Student: A leucine on a helix of my target, 7,8-dihydroneopterin aldolase from Kaistia, sits amid the side chains of a 92-residue minibinder.

The target is: MTDRIFINDLRFFGFHGVLPEEAVLGQRFRVDITAELDLAEAGRTDDLTKTVHYGEMAVLIEEIGRTHRYKLIEALAEAIAKAVFETYPPVERLTVRVTKPEAPVPLATGVISIEIERERPRD

The starting binder is: RSELGREFERRLREVGIELSDDEDELIELTAEQLDRLAKILAEVFVPPGERQKMYESLRRYFRRMIHPETKSKRLSVEQLRGYAETMERARQ

Computed backbone of the complex, before any changes:
Amino acid sequence: MTDRIFINDLRFFGFHGVLPEEAVLGQRFRVDITAELDLAEAGRTDDLTKTVHYGEMAVLIEEIGRTHRYKLIEALAEAIAKAVFETYPPVERLTVRVTKPEAPVPLATGVISIEIERERPRD
Amino acid sequence: RSELGREFERRLREVGIELSDDEDELIELTAEQLDRLAKILAEVFVPPGERQKMYESLRRYFRRMIHPETKSKRLSVEQLRGYAETMERARQ
Repeated sequence: MTDRIFINDLRFFGFHGVLPEEAVLGQRFRVDITAELDLAEAGRTDDLTKTVHYGEMAVLIEEIGRTHRYKLIEALAEAIAKAVFETYPPVERLTVRVTKPEAPVPLATGVISIEIERERPRD
Repeated sequence: RSELGREFERRLREVGIELSDDEDELIELTAEQLDRLAKILAEVFVPPGERQKMYESLRRYFRRMIHPETKSKRLSVEQLRGYAETMERARQ
């Protein structure tokens, strides 16, 4: 059994991509994450110390997306996962989806996303 | 909104592109309008000696987006304003 925190529809203007013009112009990105951790004690005790600061987590992810530059959105997703695990020890598993709604591709419709799933690194 | 931002939006209106208050609105841009967008961005935000190279780069980039059947691309108001804001900031 695994409890989850969802942070969905985090939007930011970023500069990720392999094309030089993506670095010049920027584009919109969307991040959706699912963080798996045990929330039972926090729920029973109403104790803030028994969960994670998901508002702060959302800000951290948005800041990485806005201020970092990667060629691949897979690399952006990896960087997000690393930062979440390093900052929030209770998180056991993380799913990160990164979307480029206006990717420079010749599509009339459709939206391109990648999604990774990672478990907390072990010693 | 900056003076350069207002000039950018004025130039867009001249080529048939109107940006509303709805940042999520998708605007369908023809191949010709995308070419004009590339030119406007270079002319408004780039120093004269660098404009032609920037225009050619942006034109090539926007052409990658054009759907082969519709000959167009849909971009959000937020995306179009974001281009202007980014290029204005980089100018400084």

How do they meet?

Tutor: That is target Leu25, covered by binder helices 3 and 4. Nearby, the binder makes polar contacts with target Arg28 and the loop carrying Glu102. Every complex here is modelled, so structures and binding outcomes alike are predictions, not measurements.

Student: Could changing binder Met65 to Trp and Gly82 to Val boost affinity?

Tutor: No, predicted binding falls sharply. Originally, Met65 rests on target Pro104, while Gly82 grazes target Phe13 and Leu25. The candidate has no reliable placement, perhaps because either larger side chain crowds the interface.

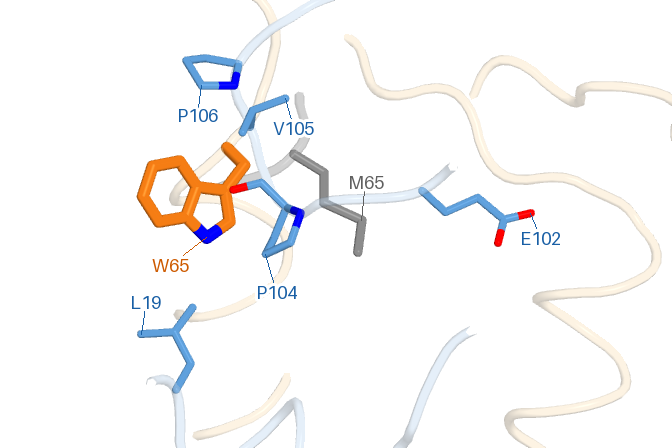
Met65 to Trp near target Pro104, with the old side chain gray, the new one orange and target residues blue. In every panel, a dashed line is a polar contact in that particular model; the discussion ignores those that don't recur across predictions.

Student: Is binding worse or better with Arg64 to Tyr and Gln79 to Arg?

Tutor: Far worse, by prediction. Position 64 moves from target Leu19 to Pro104 and Pro106. Arg79 gains a salt bridge to target Glu102 but loses glutamine's hydrogen bonds to the target backbone at Gly26 and Arg28. Binder Ser76 and Thr86 also lose backbone bonds, so the new charge pair may cost more than it supplies.

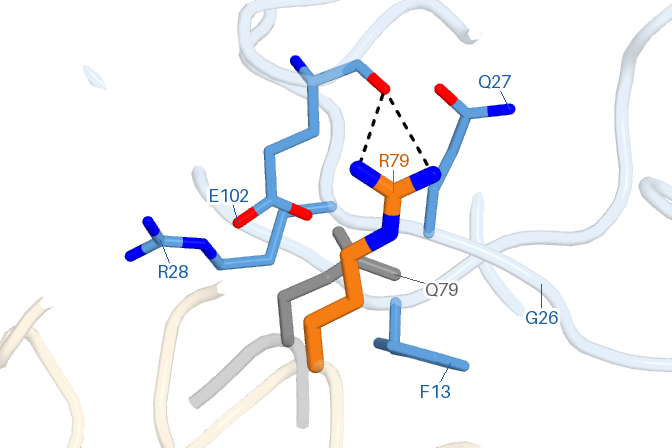
Gln79 to Arg near target Gly26, Arg28 and Glu102.

Student: Should I prioritize Leu26 to Val with Met65 to Ile?

Tutor: No, expected binding falls. Ile65 still meets target Pro104, but position 26 loses its faint contact with target Glu102, and binder Tyr61 leaves target Glu22. Either substitution could be responsible.

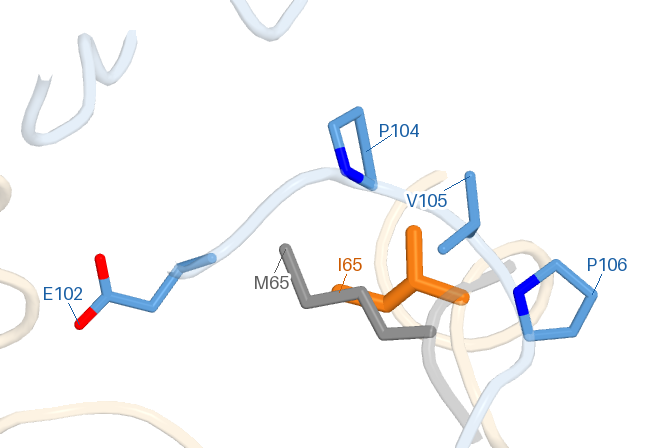
Met65 to Ile near target Pro104 and Pro106.

Student: Is binding diminished with Ser76 to Lys and Thr86 to Glu?

Tutor: Yes, greatly in the prediction, and no credible complex forms. Ser76, on strand 2, normally hydrogen-bonds to target Arg28 and Glu102, while Thr86 lies against target Phe15 and Leu25. Lysine beside arginine, or a carboxylate against nonpolar side chains, could be costly.

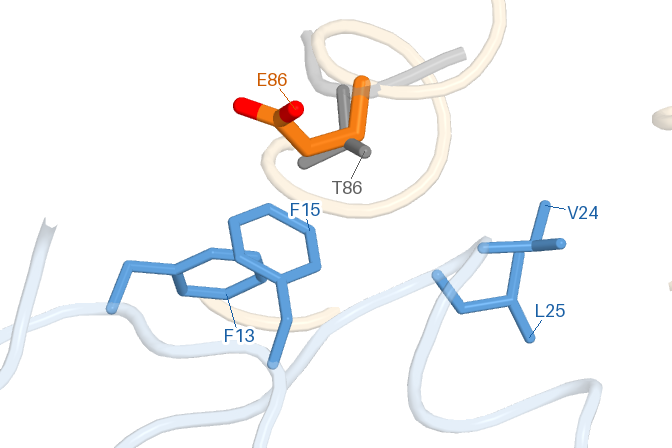
Thr86 to Glu near target Phe15 and Leu25.

Student: Is Gln79 to Thr with Tyr83 to His an improvement or a regression?

Tutor: A predicted improvement, and this becomes the working design. On helix 4, Thr79 gives up glutamine's backbone bonds and hydrogen-bonds to target Glu102. His83 stays against target Leu25 and bonds to the backbone of target Gly26. The pair may share out glutamine's polar role.

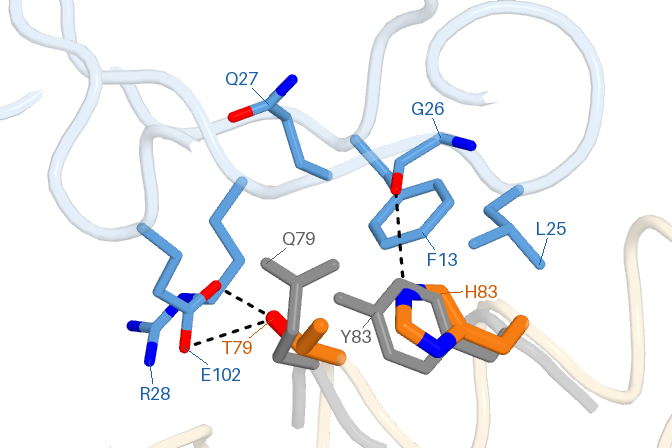
Gln79 to Thr and Tyr83 to His near target Leu25, Gly26 and Glu102.

Student: Could Lys73 to Trp with Thr86 to Tyr strengthen binding?

Tutor: No, it likely weakens it greatly, leaving no dependable pose. Tryptophan removes the amine of Lys73, a residue that bonds to the target backbone at Ala103 and Val105. Tyr86 may also be too large beside target Phe15 and Leu25.

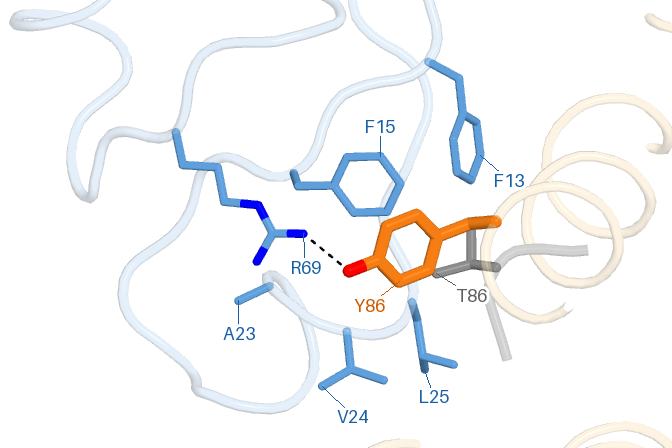
Thr86 to Tyr near target Phe15 and Leu25.

Student: Is binding worse or better with Thr79 to Asn and His83 to Ile?

Tutor: Worse, as modelled. Asn79 trades the hydrogen bond to target Glu102 for one to the backbone of target Arg28. Ile83 still touches target Leu25, but its side chain cannot bond to target Gly26. Binder Met54, Phe62 and Met87 also lose packing around target Val24 and Leu25.

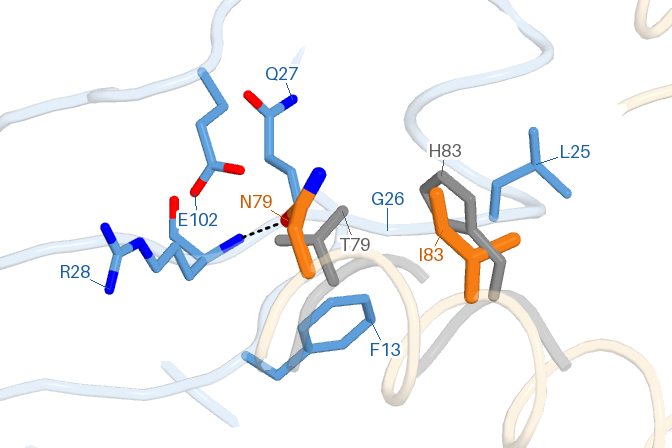
Thr79 to Asn and His83 to Ile near target Leu25, Gly26 and Arg28.

Student: Should I put Phe62 to Ile with Thr79 to Asn high on my list?

Tutor: No, computed binding drops steeply. Ile62, on helix 3, loses phenylalanine's contact with target Leu25, plausibly through shorter reach. Asn79 bonds to target Glu102 this time, but binder Ser76 lets go of target Arg28, so both parts of the site are disturbed.

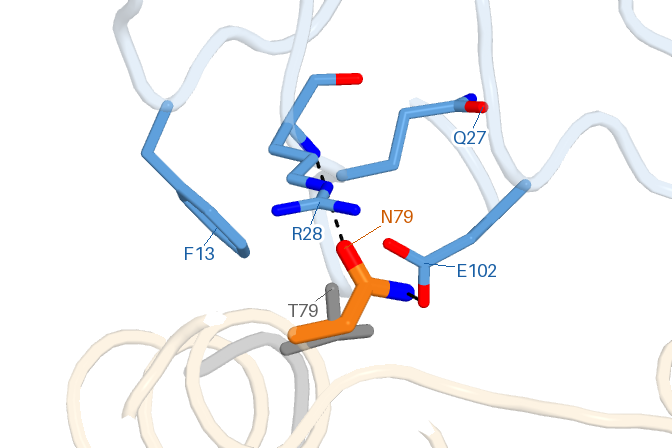
Thr79 to Asn near target Gln27, Arg28 and Glu102.

Student: Does binding diminish with Leu58 to Ile and Tyr61 to Ala?

Tutor: Yes, the predicted loss is large, with no convincing placement. Both original residues touch target Leu25, and Tyr61 also spans target Leu19, Glu21, Glu22 and Pro104. Alanine cannot cover that surface, a likely cause, although Ile58 may contribute.

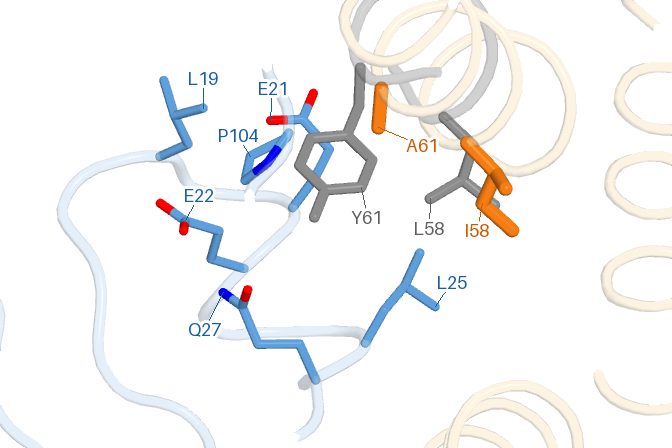
Tyr61 to Ala and Leu58 to Ile near target Leu19, Leu25 and Pro104.

Student: Is Leu58 to Tyr with Ser76 to Trp an advance on the working design or a regression?

Tutor: A regression in predicted binding. Tyr58 retains target Leu25. Trp76 reaches target Pro101 and keeps its backbone bond, but sacrifices serine's side-chain bonds to target Arg28 and Glu102. Binder Phe62 also leaves target Leu25, suggesting that added bulk displaces useful contacts.

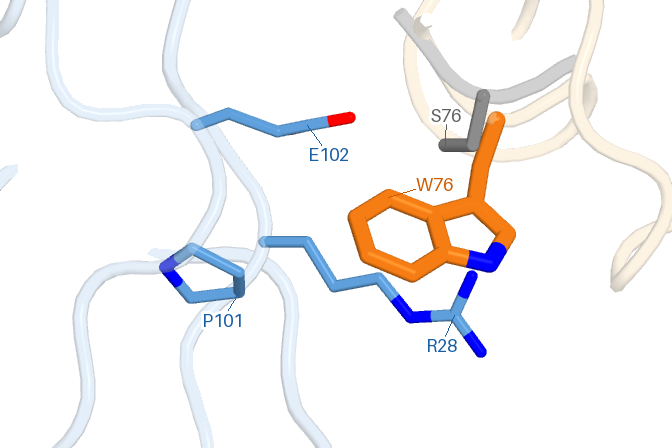
Ser76 to Trp near target Arg28, Pro101 and Glu102.

Student: Could Lys73 to Arg with His83 to Tyr boost affinity?

Tutor: Yes, it is predicted to, and both enter the working design. Arg73, on strand 2, keeps the bonds to the target backbone at Ala103 and Val105 and adds packing against target Glu102. Its broad, positive tip may suit that loop. The restored Tyr83 holds target Leu25 without the bond to Gly26. Neither substitution alone can be credited.

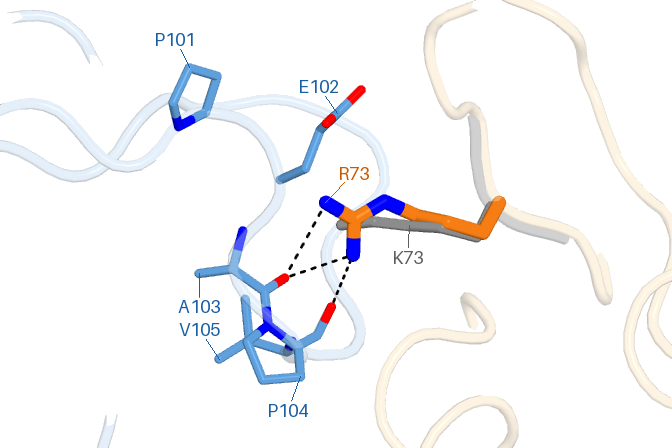
Lys73 to Arg near target Glu102, Ala103 and Val105.

Student: Is binding better or worse with Leu26 to Ala and Ser57 to Asp?

Tutor: Neither; it is predicted to stay about level, so the working design stands. Leu26 only brushes target Arg28, leaving little to lose. Asp57 replaces a hydrogen bond to target Glu21 with a nearby like charge. The contacts don't explain why that is tolerated.

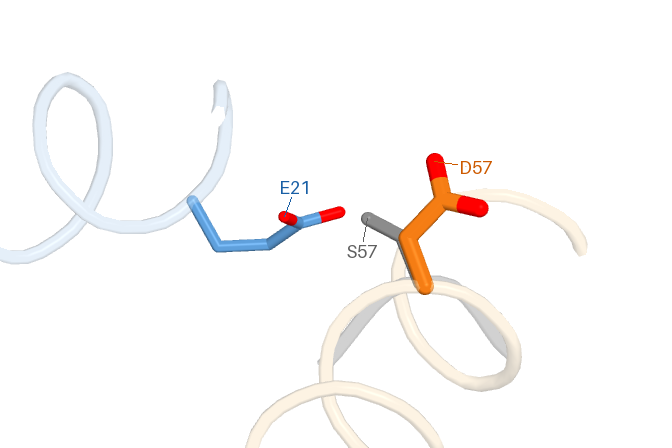
Ser57 to Asp near target Glu21.

Student: Should I prioritize Arg73 to Glu with Gly82 to Arg?

Tutor: No, predicted binding falls. Glu73 loses the bonds to the target loop, presumably because a carboxylate cannot donate hydrogen bonds to backbone carbonyls. Arg82 gains packing on target Phe13, yet the pair is a net loss.

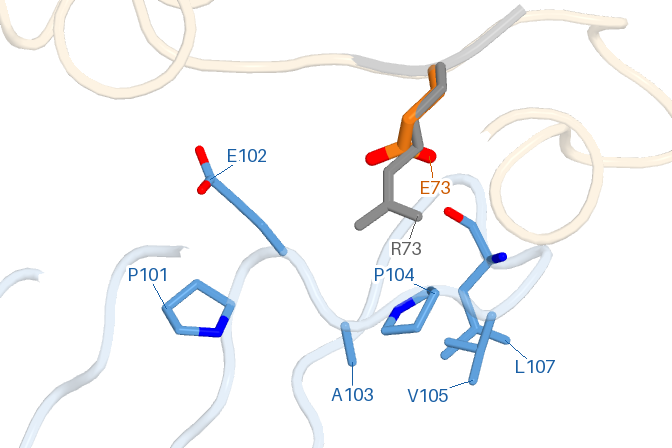
Arg73 to Glu near target Glu102, Ala103 and Val105.

Student: Is binding diminished in the candidate with Arg64 to Ser and Gly82 to Ile?

Tutor: Yes, severely, according to the prediction. The short Ser64 loses target Leu19 and only skims the target loop around Pro104. Ile82 meets target Phe13, but its bulk may hinder the close approach of helix 4.

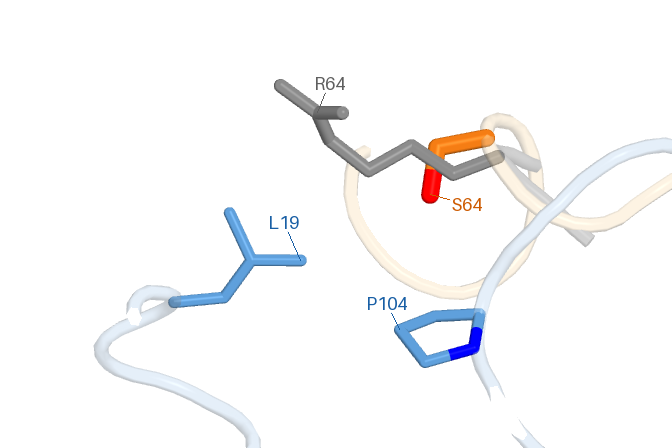
Arg64 to Ser near target Leu19 and Pro104.

Student: Is Ile66 to Thr with Thr86 to Ala an improvement or a regression?

Tutor: An improvement in computed binding, and both are kept. Loop position 66 grazes target Pro106 before and after. Ala86 keeps target Phe15 while releasing Leu25, and binder Arg73 gains a bond to the backbone of target Glu102. A smaller residue at 86 may let the binder settle better, though Thr66 could matter too.

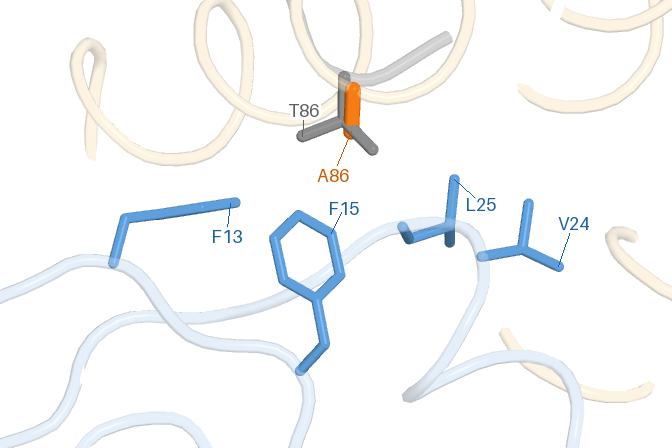
Thr86 to Ala near target Phe15 and Leu25.

Student: Could Thr79 to Asn with Tyr83 to Ser strengthen binding?

Tutor: No, it is expected to stay about level, so neither is adopted. Asn79 adds a bond to the target backbone at Arg28, and Ser83 adds one at Leu25. Binder Pro68 loses target Pro106 and binder Arg73 loses its newest bond, possibly offsetting those gains.

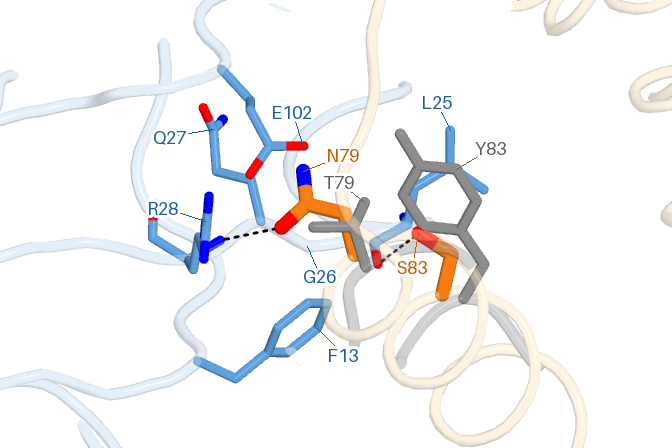
Thr79 to Asn and Tyr83 to Ser near target Leu25, Arg28 and Glu102.

Student: Which design is best overall?

Tutor: The one carrying Ile66 to Thr, Lys73 to Arg, Gln79 to Thr and Thr86 to Ala. It is predicted to bind far better than the start, with a confidently modelled interface.

Its sequence is: RSELGREFERRLREVGIELSDDEDELIELTAEQLDRLAKILAEVFVPPGERQKMYESLRRYFRRMTHPETKSRRLSVETLRGYAEAMERARQ

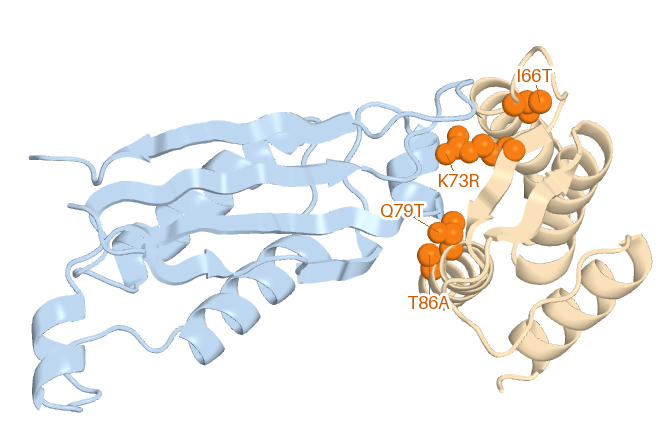
The final complex, with the target pale blue, the binder pale orange and side chains that differ from the start as orange spheres.

Student: What does this target want from a binder?

Tutor: The predictions favor nonpolar cover for target Leu25 from binder Leu58, Tyr61, Phe62, Tyr83 and Met87, with aromatic rings at 61 and 62 and more latitude at 83. They also favor keeping binder Arg64 against target Leu19 and binder Met65 against target Pro104.

Around target Arg28 and the Glu102 loop, they favor hydrogen bonding: a long donor such as arginine at binder position 73, serine at 76, and a compact polar residue such as threonine at 79. Binder Asp24 and Glu78 supply salt bridges to target Arg28.

Facing target Phe13 and Phe15, they favor small residues, binder Gly82 and Ala86. Because the substitutions come in pairs, each preference is an inference, but the predictions argue against bulk at 76, 82 or 86, negative charge at 73 or 86, and stripping the rings from 61 or 62.